A protein surface that mixes aliphatic side chains with carboxylates poses a problem of recognition: a partner gains by covering the nonpolar groups, but pays for any charge that it strips of water and leaves unpaired. The site studied here, on a bacterial DUF4926 domain-containing protein, was of this kind, formed mostly by strands bearing leucine, valine and isoleucine beside glutamate and lysine. The binder was a nanobody, numbered sequentially along its chain, as was the target. All structures and binding effects described here were computed, not measured.

Target sequence: MKSRYKLLDVVALEKDFPNDGLLKGQVGTIVEELSSNEFIVEFCDNEGKTYSLKVVKSNQIIPLYFYPQTINPDSKHPSV

Starting nanobody: QVQLVESGGGLVQPGGSLRLSCAASGIIFSRLYVGWYRQAPGKQRELVARSNPDGVEVYADSVKGRFTISRDNDKSTVYLQMNSLKPEDTAVYYCNIGRLSWRRPSKYKSWGQGTQVTVSS

A model of the two together, with the target as the first chain:
């Protein structure tokens, strides 16, 4: 099955991971696709240093759009 | 030319330990992601552990608390300490190195030939 997410996509956590010190809403970047449903997300501080890596499933993240998006009028999703 | 050689595999009883090594030549580890993957017969290759250039580690849930990745940049070697081994850990283990890729996942990615780990009574 084709993955919903790709390398370098910016995402936010949909849930807390207390044992990892990560909270819902934290923003990270996909740095590895392990499968169509499983990814490694990298979390960096303001200096660009990694403070956490987390294996997440597709249903534990949402896509974020940092830049203005071109939206097809017949679509509910922005172009990427 | 980059070459990776895994070693340290073998037959071990459940509950036992093994330490895998991956020696690299033709590359310097300090600025690369390093990691271990495994593949059991008839299954897809899966993540075991990775470490990024800042030393941050991530593990598959199935091995957390039992396996530890480490690296020695001076020796260009990555290690996997495997404790409390289970029959489910039986697989060929592959060392992998690379950097965060753009849109070409194979760029700067190299794999070794693998080392067999068998856990059975």
């Amino acid at each position: 099955m084709k993955s919903r997410y790709k390398l370098l996509d910016v995402v936010a956590l949909e849930k807390d991971f207390p044992n990892d010190g990560l909270l819902k809403g934290q923003v990270g970047t996909i740095v590895e696709e392990l499968s169509s449903n499983e990814f490694i997300v990298e979390f960096c501080d303001n200096e660009g240093k990694t403070y956490s890596l987390k294996v997440v499933k597709s249903n534990q993240i949402i896509p974020l759009y940092f830049y203005p998006q071109t939206i097809n009028p017949d679509s509910k999703h922005p172009s990427v | 030319q980059v070459q990776l050689v895994e070693s340290g595999g073998g037959l071990v009883q459940p509950g036992g330990s093994l330490r895998l090594s991956c020696a690299a030549s033709g590359i310097i580890f300090s600025r690369l992601y390093v990691g271990w993957y495994r593949q059991a017969p008839g299954k897809q290759r899966e993540l075991v552990a990775r470490s990024n250039p800042d030393g941050v580690e991530v593990y598959a849930d199935s091995v957390k608390g039992r396996f530890t990745i480490s690296r020695d940049n001076d020796k260009s070697t990555v290690y996997l300490q495997m404790n409390s081994l289970k029959p489910e850990d039986t697989a060929v283990y592959y060392c992998n190195i690379g950097r965060l890729s753009w849109r070409r996942p194979s760029k700067y990615k190299s794999w070794g030939q693998g080392t067999q780990v068998t856990v059975s009574s």

The starting nanobody had no reliably predicted binding pose. Each mutant was compared with the parent sequence, meaning the best design up to that point.

The double mutant E57T/P105K was predicted to improve binding. A pose could now be assigned, in which T57 in the binder's CDR2 grazed target L53, and K105 in CDR3 lay lightly against target L7 and L8. Removing a carboxylate may have suited a site with acidic groups of its own, and replacing proline may have freed the loop. The contacts were too faint to explain the gain, however, and neither substitution was tested alone. The mutant became the parent sequence.

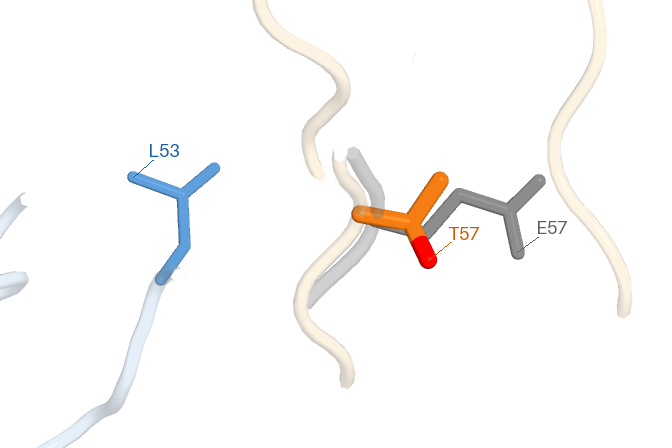
The E57T substitution, with the old side chain in gray, the new one in orange and target L53 in blue. Throughout, dashed lines are the polar contacts of just the one model drawn; only those that persist from model to model count as bonds in the text.

L32A, in CDR1, was favored by the calculation. Neither leucine nor alanine made a lasting contact with the target, but the binder's framework contacts changed: Y37 came to rest on target L34, while L47 left target I40. The smaller side chain may have let the nanobody settle differently, although any such effect was indirect. A32 was carried forward.

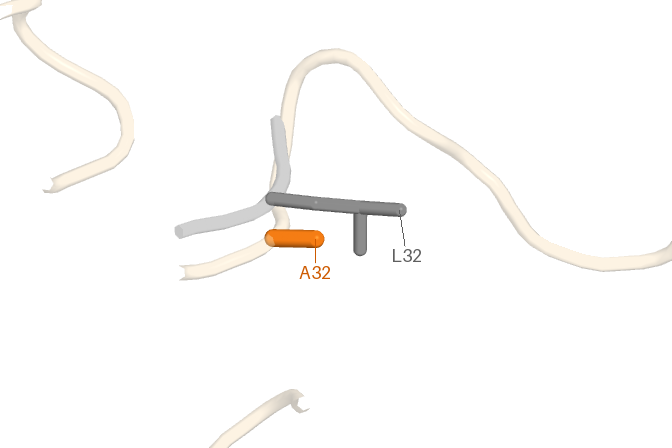
The L32A substitution, with no target residue near enough to be drawn.

Y33R and D54N together were predicted to impair binding greatly. In the parent sequence, Y33 of CDR1 lay against target V31 and formed a hydrogen bond to target E42. Arginine kept the V31 contact and made a salt bridge with E42. In CDR2, D54 had rested on target T50 and hydrogen-bonded to its side chain and backbone; asparagine retained only the backbone bond, and binder N52 also lost its packing against T50. A new ion pair thus did not ensure a better interface, perhaps because a rigid phenol suited this partly nonpolar spot better than a flexible cation that is costly to desolvate. This mutant alone could not apportion the loss, and it was discarded.

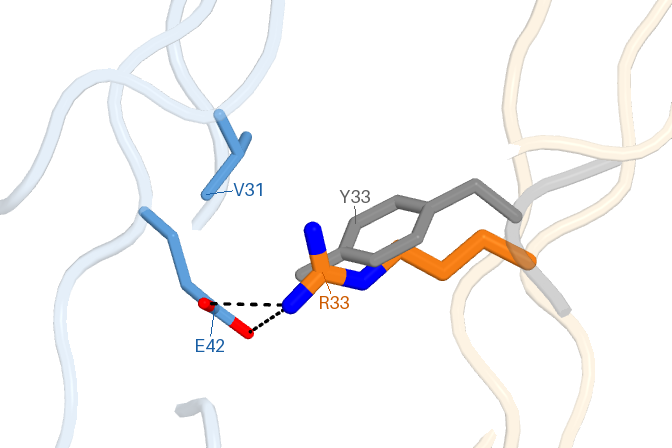
The Y33R substitution beside target V31 and E42.

K105R left predicted binding essentially unchanged. The binder's lysine had by now settled against target L8, whereas arginine preserved the charge but found no stable contact. The lysine's packing therefore seemed to contribute little, and the parent sequence was retained.

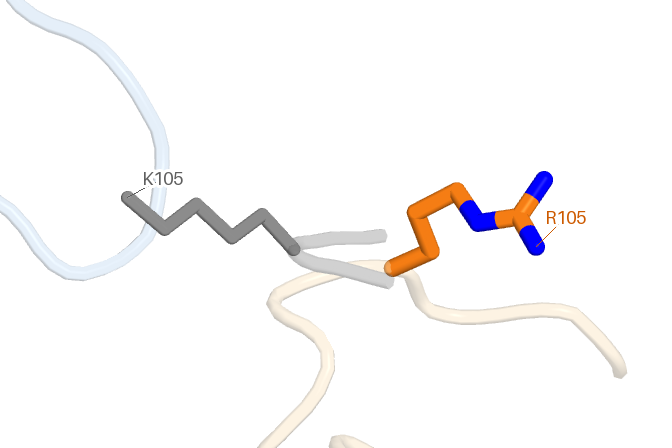
The K105R substitution, with the old binder superposed on the new pose and no target residue close enough to be drawn.

The calculation favored W102R, in CDR3. Tryptophan had lain against target L8; arginine maintained that contact and added a salt bridge to target E42. Binder L100 also gained contact with L8, while framework L47 drew away from target L34. Arginine plausibly suited this position because it could offer nonpolar surface to the leucine and a guanidinium group to the neighboring carboxylate. Here the ion pair to E42 came in addition to the binder's Y33, which stayed in place. The mutant became the parent sequence.

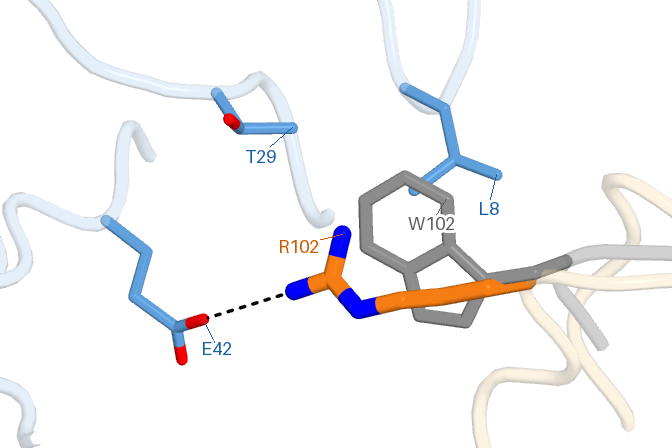
The W102R substitution among target L8, T29 and E42.

D54S made no appreciable difference to predicted binding. The short serine only brushed target T50, giving up the aspartate's hydrogen bonds, and binder N52 lost its packing against target T50 and L53. Exposed hydrogen bonds often yield little net energy because water is an equally good partner, which may explain the tolerance. D54 was retained.

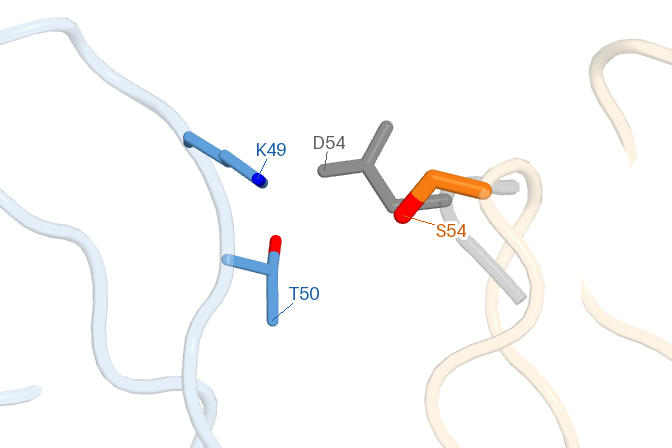
The D54S substitution near target K49 and T50.

The adjacent CDR3 substitutions G98F and R99L were predicted to improve binding. Glycine had made no persistent contact, but the phenylalanine ring lay against target E32. Position 99 did not engage the target as either arginine or leucine. In the rest of the binder, L47 regained target L34 as Y37 lost it, and R50 no longer packed against target E32. The ring may have filled space beside the glutamate's methylene groups, though an effect of L99 on loop shape or charge could not be excluded. Both substitutions entered the parent sequence.

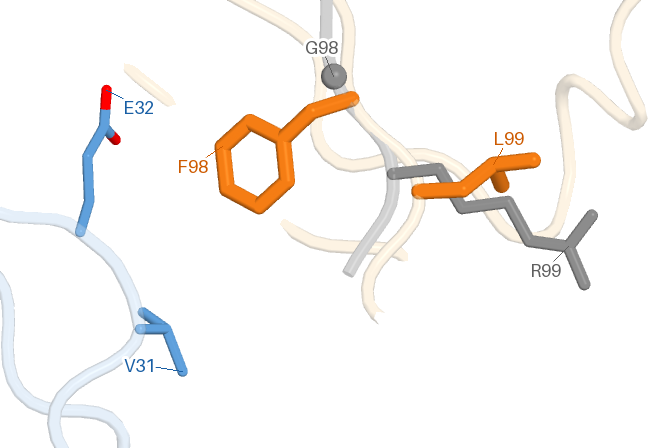
The G98F and R99L substitutions, with target V31 and E32.

R103A was neither favored nor disfavored by the calculation. This CDR3 position had no sustained contact with the target before or after. Its positive charge appeared dispensable, in keeping with the lack of a partner, and the parent sequence stood.

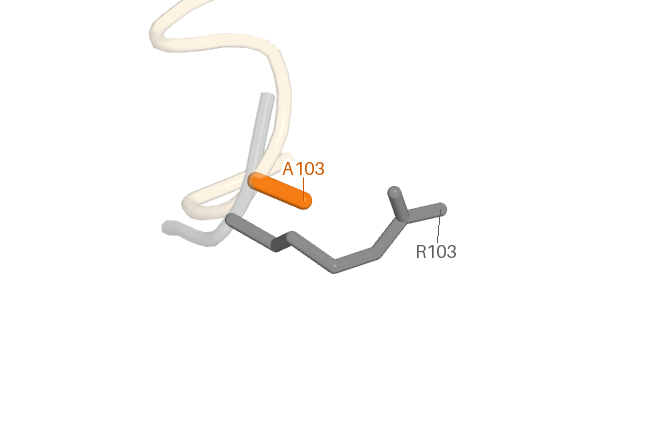
The R103A substitution, with no target residue within drawing range.

On its own, D54N had no clear effect on predicted binding. Asparagine made only glancing contact with target T50, without the aspartate's hydrogen bonds, and binder N52 slipped away from target L53. This tolerance pointed to Y33R as the likelier cause of the earlier large loss, although the parent sequence had changed in the meantime. The substitution was not kept.

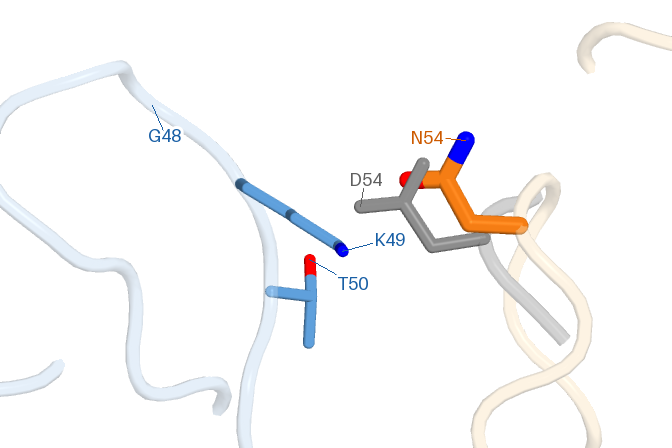
The D54N substitution beside target G48, K49 and T50.

Combining D54G with R103A left predicted binding about where it was. Glycine abandoned the contacts of binder position 54 with target T50, binder N52 again lost target L53, and A103 remained unengaged, as the arginine had been. Even the loss of both charged side chains seemed to be tolerated, but it offered no reason to replace the parent sequence.

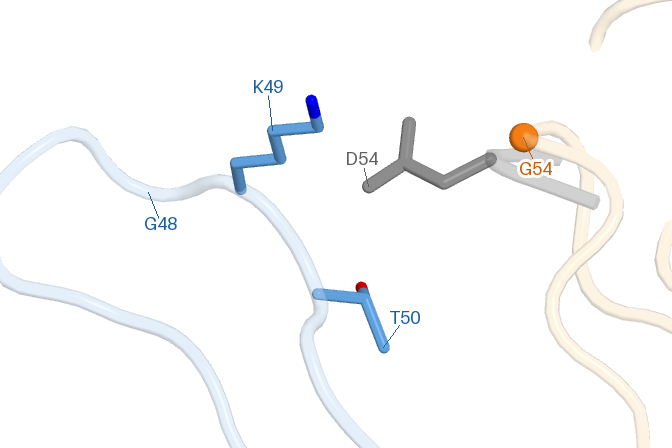
The D54G substitution of the D54G/R103A mutant, with target G48, K49 and T50.

D54G alone was likewise neutral in the calculation. The bonds to target T50 and the contact between binder N52 and target L53 disappeared as before. This made it unlikely that R103A had been masking a penalty from the glycine. The parent sequence was kept.

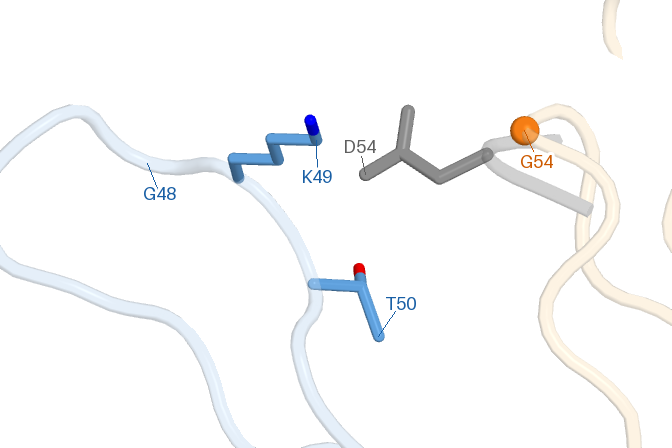
The lone D54G substitution next to target G48, K49 and T50.

For D54G with S106T, the calculation showed no real preference. The same CDR2 contacts were lost, while in CDR3 threonine skimmed target L7 just as serine had. The added methyl group apparently found little to cover, and neither substitution was adopted.

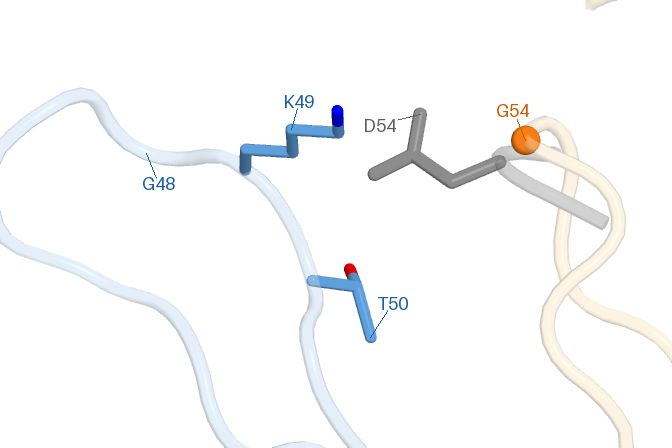
The D54G substitution of the D54G/S106T mutant, near target G48, K49 and T50.

V56L and K107F together produced little change in predicted binding. In CDR2, valine had lain along target T50, S52 and L53; the longer leucine kept those contacts and reached target Y51, while binder V58 picked up target V55. In CDR3, phenylalanine failed to maintain the lysine's contact with target L7. A gain and a loss may have canceled, or both may have been unimportant. The parent sequence remained in place.

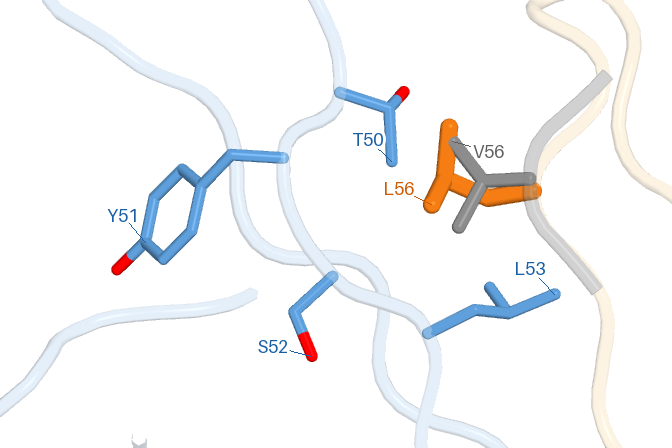
The V56L substitution along target T50, Y51, S52 and L53.

Predicted binding was about the same with V58T. This CDR2 valine had rested against target I40, L53 and K54. Threonine, similar in shape, held on to I40 and L53, lost K54 and formed a hydrogen bond to the L53 backbone; binder R50 also gained contact with L53. The new bond perhaps just repaid the cost of desolvating a hydroxyl group. V58 was retained.

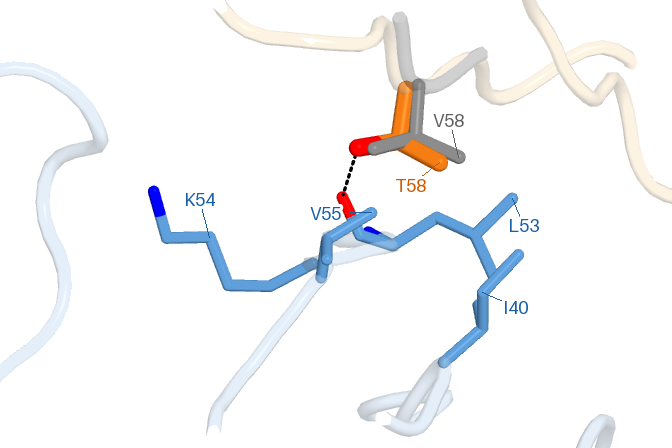
The V58T substitution among target I40, L53, K54 and V55.

The mutant carrying T57I and L100N was disfavored by the calculation. Isoleucine grazed target L53 much as threonine had. The larger change was in CDR3, where L100 had nestled against target L7, L8 and V31, and asparagine only skirted L8, V31 and E42. Binder K105 and K107 lost their contacts with target L8 and L7, respectively, and binder V58 left target K54, although Y37 returned to target L34. A short polar amide would be expected to fit this aliphatic patch poorly, making L100N the more probable cause, but it was not tested separately. The mutant was rejected.

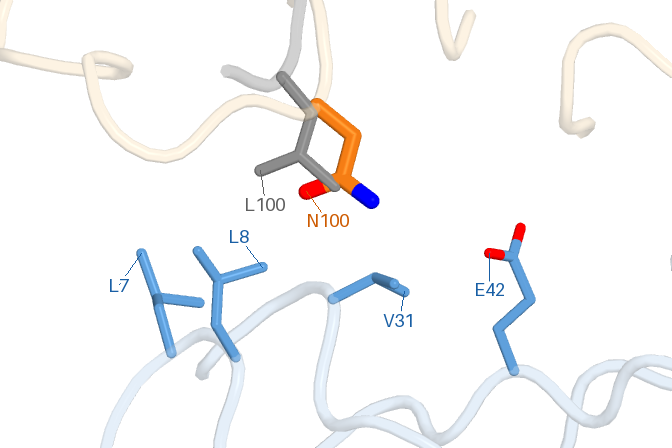
The L100N substitution with target L7, L8, V31 and E42.

V56R combined with L100Y was predicted to impair binding severely. In the parent sequence, binder V56 covered the stretch around target L53, and L100 occupied the patch of target L7, L8 and V31. The mutant had no dependable pose, so its contacts could not be described. Tyrosine may have been too bulky or polar for the patch, or arginine ill suited to a place that had accepted valine and leucine. Either or both could have been responsible, and neither was kept.

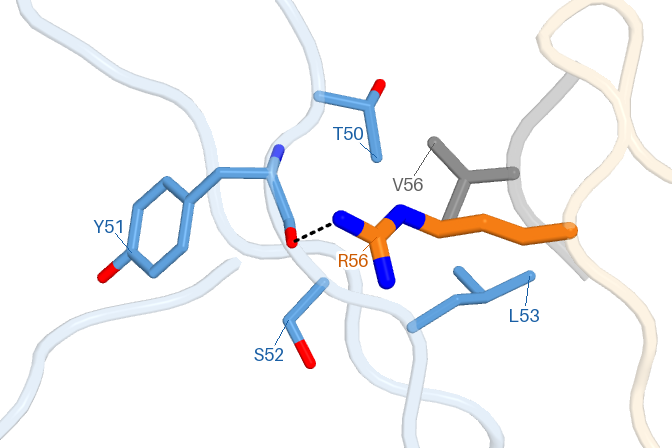
The V56R substitution with target T50, Y51, S52 and L53.

The best design overall was therefore the parent sequence established by G98F/R99L, which also carried L32A, E57T, W102R and P105K. It had a confidently modelled interface and was predicted to bind far better than the starting nanobody.

Final nanobody: QVQLVESGGGLVQPGGSLRLSCAASGIIFSRAYVGWYRQAPGKQRELVARSNPDGVTVYADSVKGRFTISRDNDKSTVYLQMNSLKPEDTAVYYCNIFLLSRRRKSKYKSWGQGTQVTVSS

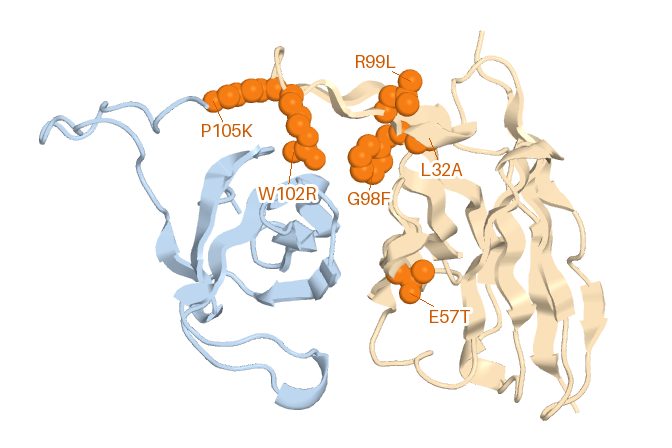
The final complex, with the target in pale blue, the binder in pale orange and the side chains that differ from the start as orange spheres.

Taken together, the predictions favored a binder that covered the target's aliphatic patches while pairing the glutamates beside them. Leucine at binder position 100 fitted target L7, L8 and V31. Target E42 was met by binder Y33, N52 and R102, with the tyrosine also covering V31 and the arginine L8. Target E32 received the ring of binder F98, a hydrogen bond from Y37 and a salt bridge from R50, while binder L47 covered target L34. Along the strand around target L53, compact side chains were accepted: valine or leucine at binder position 56, and valine or threonine at 58. Binder positions 54, 103, 105 and 106 tolerated the changes tried, despite the hydrogen bonds made by D54. The calculations argued against arginine at binder positions 33 or 56 and asparagine or tyrosine at 100, with the reservation that each was seen only in a double mutant.